Researcher: The target is a GAF and ANTAR domain-containing protein from Actinomycetes.

Target sequence: MTPARSSRVVGRREGPCYDAIDREPVLVANELRHDQRWPRYVPRAVAQGVKAQMGLRLFIEQETLGGLNLYSTQTDTIDPHLQHLAELFATHAALALGKARRIEDLTTALQTRKVIGQALGIVMERYQLDEDRAFQFMVRVSSHTNVKLRDIAQELVDQANSPKKRRTDA

Starting minibinder: MEEIISKEFKESLYDVLVASGKENDDRLAKAIVRAFKLYLELNGIDSSPFEIDAELDDDDDDDQ

The predicted pose of the binder on its target:
């Protein structure tokens, strides 16, 4: 059973999840049916069986990366020990998420540089240009077509890696 | 009860996040939820009575 949709108030950003994301590292709503902080959210969540809820902000320094939500359908309270464990997890999950995103960005940049270098070699050989002129050619194509340089380069490399295109273009 | 998050767990979470990095925010959110459930159980808390979800900020997508 998945009452995951009960935490979302479409068109009305209200509830422990949204407040935690905007303002506080953690928000707890015990005995949700009696909570008056979120008058539009609470009736919907209670109808889905939610008795208590906790929202945790996933963030690094000044940047919010997301939110983590835990709903109790069987108890009216969230144990303080559970709250403590969840806060520690959120801190470490945010760090892991931020580190993973940083490494993905770096990997993407390195791949872009590799692809552009490969395309330069193709253009140099195909049009009998030195490196500077091959680069200027690709930049001019990018400018006139309004297509990013990396996308032009990727197309050239893809063509060279195709068996039929490689035989045709060689 | 010092089992906050092990190095192996962090490495597994990182590997899944990297493998899911392309246009799979739903998979990334689900990986975090699975990690949280496992973390709770490793610390002696049965996660089955709870419903858990995650929402990730669309921070690095399109240039908005």
């Amino acid at each position: 059973m998945t009452p995951a949709r009960s935490s979302r108030v479409v068109g009305r950003r209200e509830g422990p999840c949204y407040d935690a994301i905007d303002r506080e590292p953690v928000l707890v709503a015990n005995e949700l049916r009696h909570d008056q902080r979120w008058p539009r959210y609470v009736p919907r969540a209670v109808a889905q069986g939610v008795k208590a809820q906790m929202g945790l902000r996933l963030f690094i320094e000044q940047e919010t990366l997301g939110g983590l939500n835990l709903y109790s359908t069987q108890t009216d309270t969230i144990d303080p020990h559970l709250q403590h464990l969840a806060e520690l997890f959120a801190t470490h999950a945010a760090l892991a998420l931020g580190k993973a995103r940083r490494i993905e960005d770096l990997t993407t940049a390195l791949q872009t540089r590799k692809v552009i270098g490969q395309a330069l070699g193709i253009v140099m050989e195909r049009y009998q240009l030195d490196e500077d002129r091959a680069f200027q050619f690709m930049v001019r194509v990018s400018s006139h077509t309004n297509v990013k340089l990396r996308d032009i380069a990727q197309e050239l490399v893809d063509q060279a890696n195709s068996p039929k295109k490689r035989r045709t273009d060689a | 009860m010092e089992e906050i998050i092990s190095k192996e767990f962090k490495e597994s979470l990182y590997d899944v996040l990297v493998a899911s990095g392309k246009e799979n925010d739903d998979r990334l959110a689900k990986a975090i939820v699975r990690a949280f459930k496992l973390y709770l159980e490793l610390n002696g808390i049965d996660s089955s009575p709870f419903e858990i979800d995650a929402e990730l900020d669309d921070d690095d997508d399109d240039d908005q």

Modeller: All structures and binding outcomes here are computed predictions, and none has been measured.

Researcher: The first variant changes the binder by S12E, P49R, E51M and D57K. S12 has no steady contact, P49 grazes target Q74, and strand residues E51 and D57 pair backbones with target Y71 and L65. Is binding lower or higher?

Modeller: Higher, by prediction, so this becomes the template. R49 packs on target Q74, both pairings persist, and K57 adds packing on target T64 and a backbone hydrogen bond to R101. The extra contacts may help, though no change is isolated.

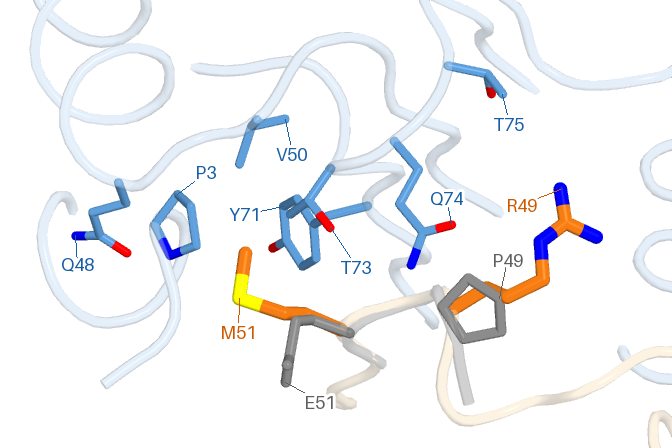
E51M and P49R near target Y71 and Q74, with old side chains gray, new ones orange and target residues blue. Throughout, dashed lines are the polar contacts of just the one model drawn; some don't hold up in repeat predictions, and the text doesn't count them.

Researcher: Next come F9Q, L13Q, Y39F and E55K. F9 touches target F89, L13 touches A93 and A96, Y39 hydrogen-bonds to target L85's backbone, and E55 salt-bridges target R8. What happens to complex formation?

Modeller: It is predicted to be about unaffected, and the template stays. The pose shifts, both glutamines lack steady contacts, and K55 approaches the like-charged target R13. The contacts don't explain this tolerance.

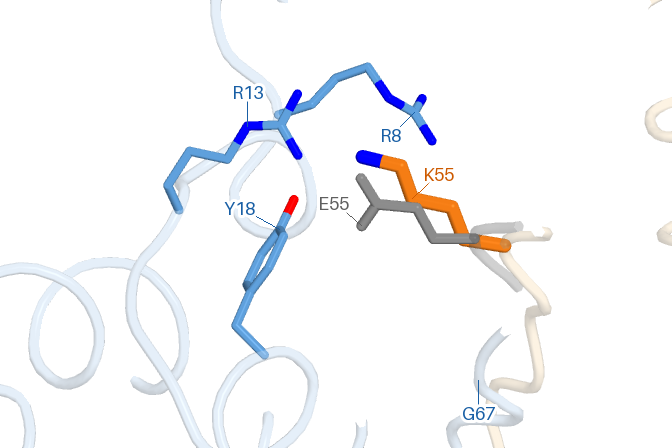
E55K with target R8 and R13.

Researcher: Take Y39F, M51L and E55I, where the old residues meet target L85 and F89, Y71, and R8, respectively. Does this variant retain less affinity?

Modeller: No, predicted affinity is about the same. I55 trades the salt bridge for packing on target C17 and Y18, which may compensate, and L51 also reaches T73.

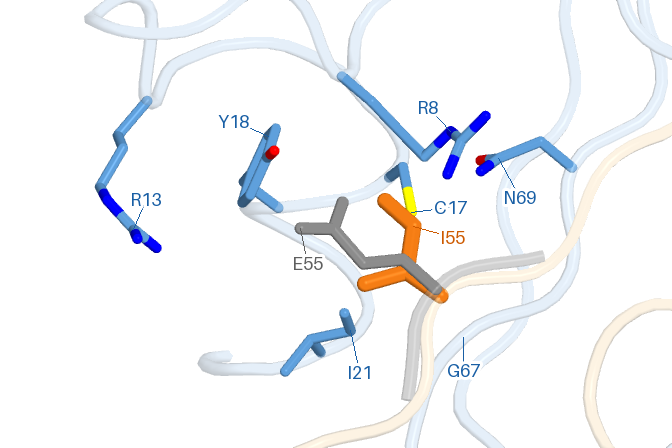
E55I with target R8, C17 and Y18.

Researcher: Consider K10L, L40Y, F50L and K57V. K10 rests on target H92, L40 brushes L70 and L82, F50 covers L70, Y71, S72 and L82, and K57 touches T64 and L65. Does binding fall or rise?

Modeller: It is predicted to fall. Y40 gains contacts, but L50 keeps only target S72 and V57 loses T64. Thinner packing there may outweigh the gain.

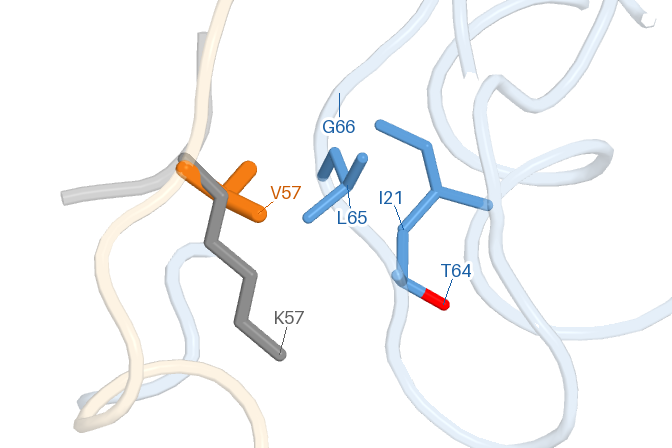
K57V with target T64 and L65.

Researcher: How do E3S, L56W and K57H affect complex formation? E3 has no steady partner, L56 touches target L97, and K57 lies on T64 and L65.

Modeller: It is predicted to be disfavoured. W56 spreads over target L58, L65, G66 and L97, but H57 loses the bond to R101, and binder R49 leaves Q74. The bulky ring may displace the strand.

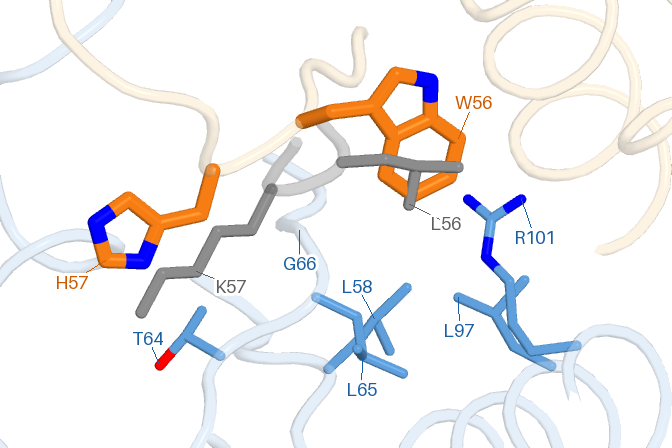
L56W and K57H with target L58, L65, L97 and R101.

Researcher: Now Y14I, Y39L, A54Y and K57L. Y14 touches target A96, K99 and I103, Y39 touches L85 and F89, A54 skims G67 and L68, and K57 meets T64 and L65. Is less affinity retained?

Modeller: No, about the same is expected. Y54 packs on target L58 and G66 to L68, while I14 loses I103 and L57 loses the R101 bond. These may cancel.

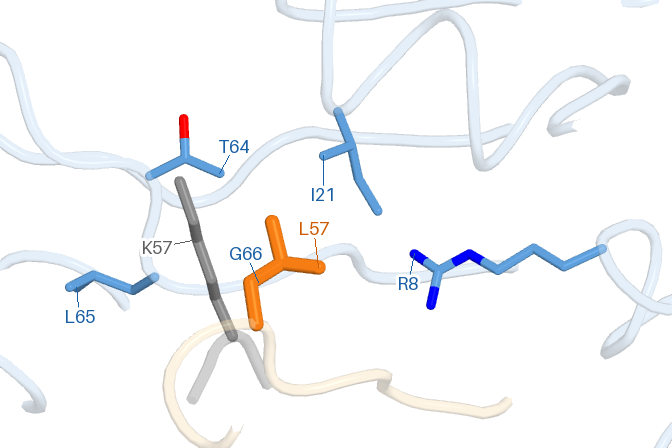
K57L with target T64, L65 and G66.

Researcher: With K7L, A35Y and Y39F, is binding lower or higher? K7 has no steady contact, A35 touches target F89, and Y39 packs on L85 and F89, hydrogen-bonding to L85.

Modeller: Higher in the prediction, and all three enter the template. Y35 and F39 both lie against target F89, and binder L40 packs on L82. Aromatic cover probably suits this hydrophobic patch, although Y39F brought no gain in earlier combinations.

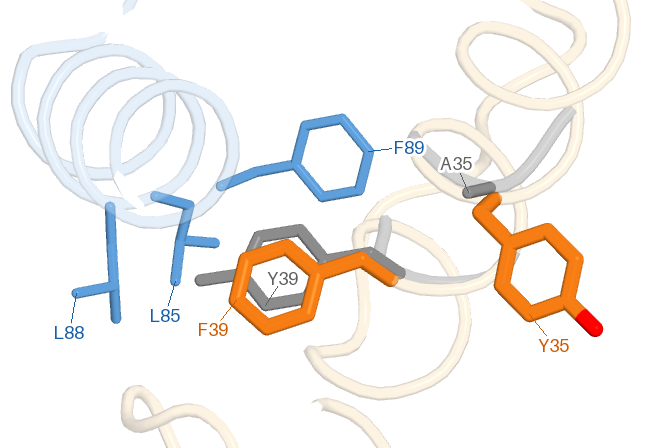
Y39F and A35Y with target L85, L88 and F89.

Researcher: Predict complex formation with F36Y, I52K, L56V and D63E. F36 sits among target L68, L70, A86 and F89, I52 touches L70, L56 skims L65 and L97, and D63 has no steady partner.

Modeller: It is predicted to be strongly disfavoured, with no reliable pose. Burying a hydroxyl and a charge beside target L70 is plausibly costly.

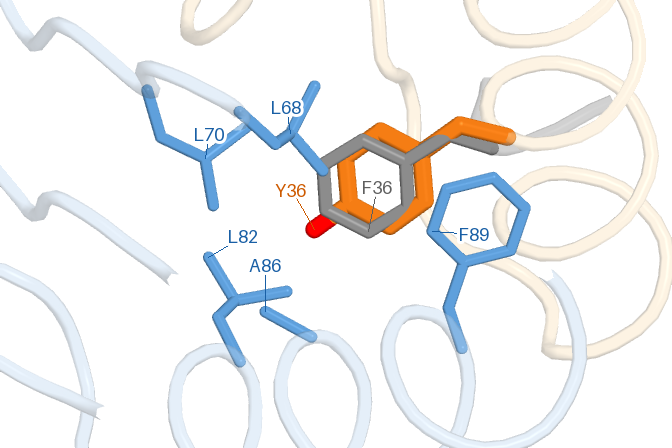
F36Y with target L68, L70, A86 and F89.

Researcher: Do N43H, D53N, E55D and L56Y leave less affinity? N43 touches target L85, D53 touches T2 and Y71, E55 salt-bridges R8, and L56 grazes L97.

Modeller: Yes, predicted affinity drops. N53 hydrogen-bonds to target N69 but loses T2 and Y71, and the shorter D55 misses R8. Y56 packs on L97, apparently without making up for those losses.

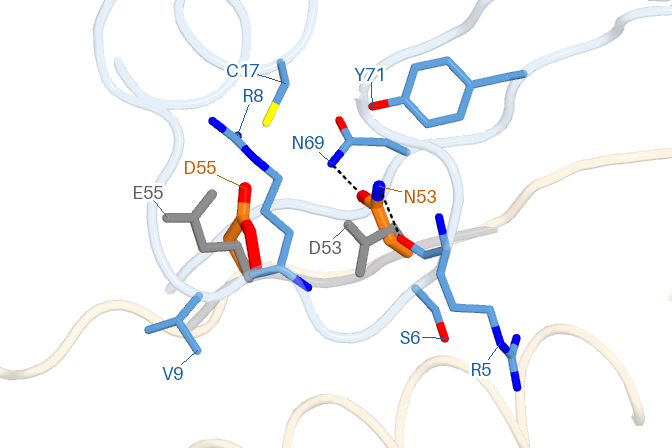
D53N and E55D with target R8, N69 and Y71.

Researcher: Next are L17V, L28F and N43H. L17 lies on target A96 and L97, L28 on L97, and N43 on L85. Is binding lower or higher?

Modeller: Lower, as modelled. F28 and H43 keep their partners, but V17 touches target E104 instead. Valine may be too short to cover the hydrophobic helix face.

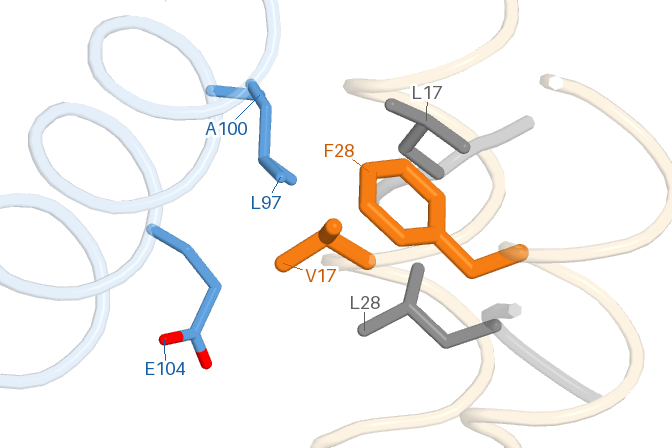
L17V and L28F with target L97, A100 and E104, the old binder laid onto the new pose.

Researcher: What do V18A, D25S, I45F and K57P do to complex formation? V18 touches target A100, D25 grazes R101, I45 touches L82 and L85, and K57 pairs with L65.

Modeller: The prediction disfavours it. F45 adds target D79 and H81, but A18 hardly reaches A100. Proline has no amide hydrogen, and losing the backbone pairing at 57 probably loosens the strand.

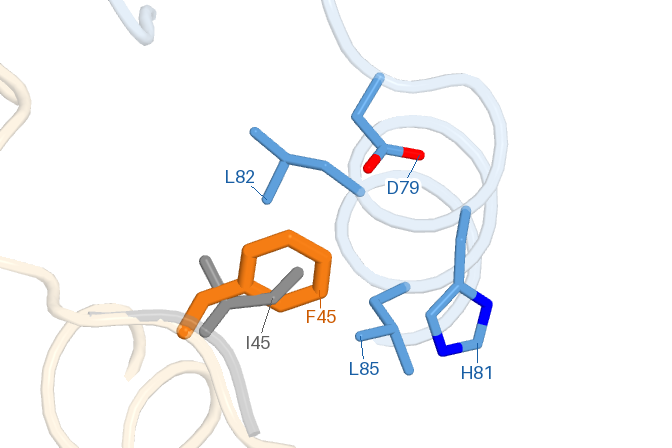
I45F with target D79, H81, L82 and L85.

Researcher: Does a variant with F9R, V18P, I32A and I52L retain less affinity? F9 and I32 touch target F89, V18 touches A100, and I52 touches L70.

Modeller: Yes, far less is predicted. The pose shifts, R9 and P18 lack steady contacts, and A32 moves to target L58, while L52 keeps L70. Uncovering F89 and putting proline in a helix may both contribute.

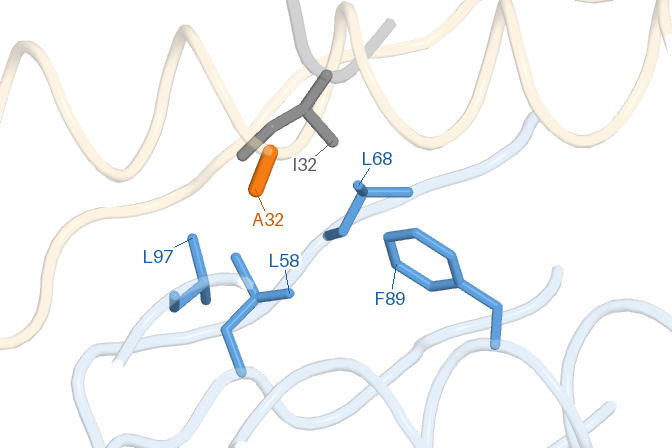
I32A with target L58, L68 and F89.

Researcher: Take L17R, V18F and L28N, whose old side chains cover target A96, L97 and A100. Which way does binding move?

Modeller: Predicted binding is lower. R17 has no steady contact, F18 takes over target A96 and L97, and binder I5 and K10 leave H92. A charge at 17 probably suits this nonpolar surface poorly.

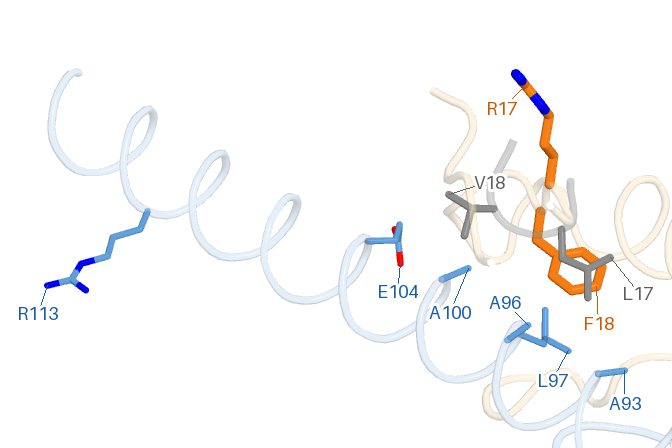
V18F and L17R with target A96, L97 and A100.

Researcher: Predict complex formation for F9E, D25P, I45V and E55I. F9 touches target F89, D25 grazes R101, I45 touches L82 and L85, and E55 salt-bridges R8.

Modeller: It is expected to be disfavoured. E9 leaves target F89, V45 scarcely reaches its leucines, and I55 packs on A4, C17 and Y18. E55I was tolerated earlier, so the lost hydrophobic packing seems the likelier cause.

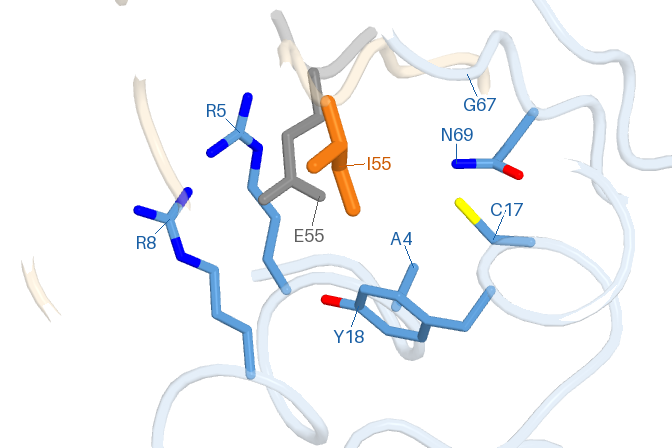
E55I with target A4, R8, C17 and Y18.

Researcher: Is less affinity retained with Y14Q, M51V, I52Q and L56Q? Y14 touches target A96 and K99, M51 pairs with Y71, I52 touches L70, and L56 skims L65 and L97.

Modeller: Yes, far less by prediction, and no dependable pose emerges. Three polar glutamines replace largely hydrophobic side chains, which may undermine both helix and strand packing.

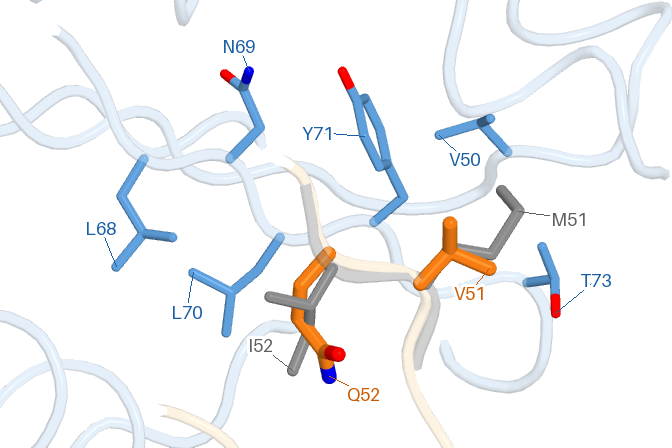
M51V and I52Q with target L70 and Y71.

Researcher: Now F36I, A54K and E55T. F36 contacts target L68, L70, A86 and F89, A54 skims G67 and L68, and E55 salt-bridges R8. Is binding lower or higher?

Modeller: Much lower in the model. I36 loses target L68 and L70, K54 sits against the hydrophobic L58, and T55 loses R8. An underfilled pocket with a charge nearby could explain it.

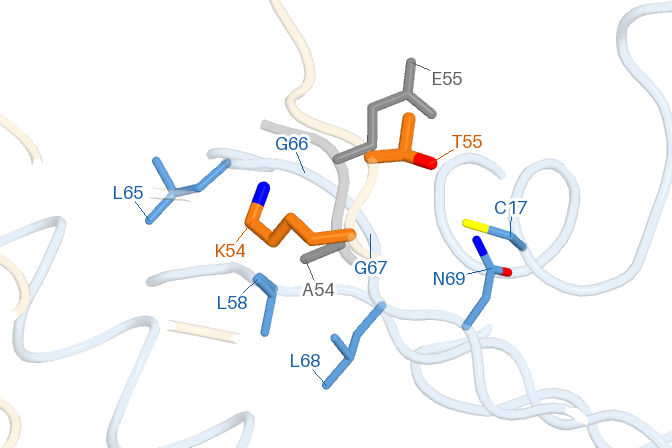
E55T and A54K with target L58, G67 and L68.

Researcher: How does complex formation respond to N43K, F50L and A54V? N43 touches target L85, F50 covers L70 to S72 and L82, and A54 skims L68.

Modeller: It is predicted to stay about the same. L50 keeps target S72 and L82, while V54 packs on L68, perhaps offsetting the missing ring.

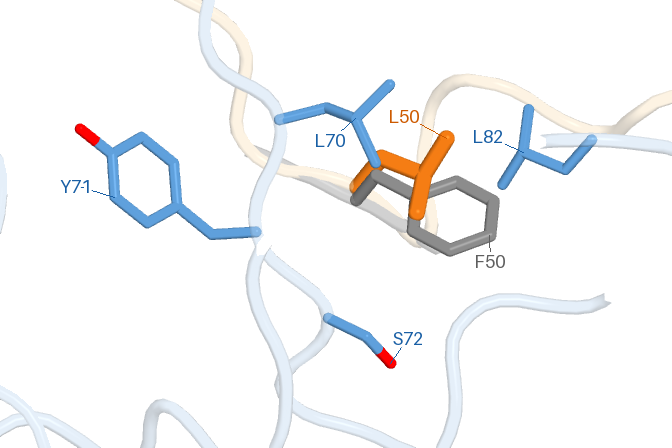
F50L with target L70, Y71, S72 and L82.

Researcher: Do K10Y, V18Q and Y35V leave less affinity? The old residues touch target H92, A100 and F89, respectively.

Modeller: Yes, less is expected. The pose shifts, taking Y10 to target A96 and Q18 to I103, while V35 stays on F89. The first helix may fit less well in that position.

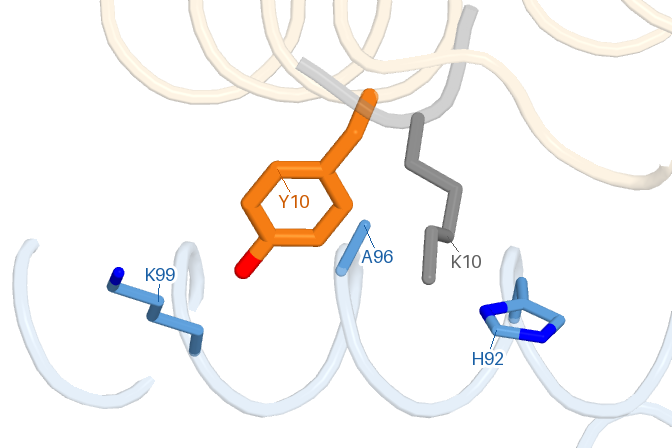
K10Y with target H92, A96 and K99.

Researcher: Consider A19K, F50Y, L56I and D60P. A19 and D60 have no steady partners, F50 covers target L70 to S72 and L82, and L56 skims L65 and L97. Is binding lower or higher?

Modeller: Higher, by prediction, making this the template. Y50 keeps those contacts except target Y71, I56 still only skims, and K19 and P60 make no steady contact. The contacts don't explain the gain.

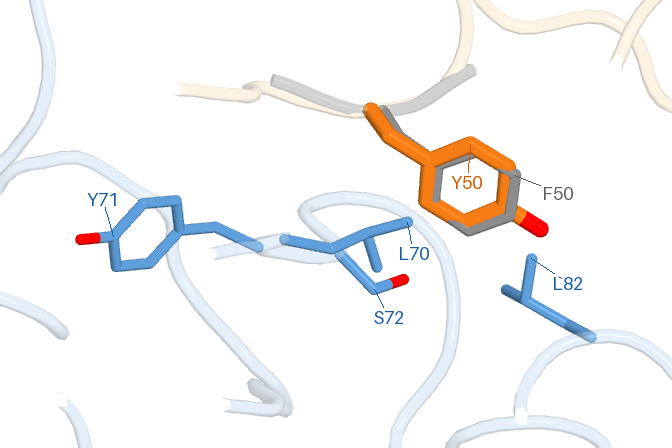
F50Y with target L70, Y71, S72 and L82.

Researcher: Which design is best overall, and what does this target want?

Modeller: That template, which has a confidently modelled interface and is predicted to bind far better than the start: MEEIISLEFKEELYDVLVKSGKENDDRLAKAIVRYFKLFLELNGIDSSRYMIDAEIKDDPDDDQ

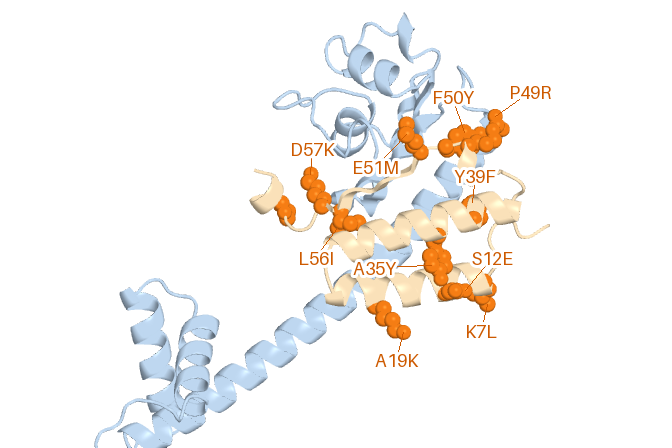
The final complex, target pale blue and binder pale orange, with side chains that differ from the start as orange spheres.

Modeller: The predictions favour hydrophobic helix faces beside a paired strand, though grouped changes leave individual roles uncertain. Binder F36 and I52 meet at target L70, and every variant changing either fares far worse. F9, I32, Y35 and F39 surround target F89, I45 covers L82 and L85, and L17, V18 and L28 cover A96, L97 and A100. These positions appear to want nonpolar side chains of about their present size, although F9Q is tolerated in one combination.

Binder residues 51, 53, 55 and 57 pair backbones with target Y71, N69, G67 and L65, with some freedom of side chain at 51 and 55. The predictions favour tyrosine or phenylalanine at 50 and isoleucine or leucine at 56. They argue against charges at 17, 52 or 54, large rings at 56, and proline at 18 or 57.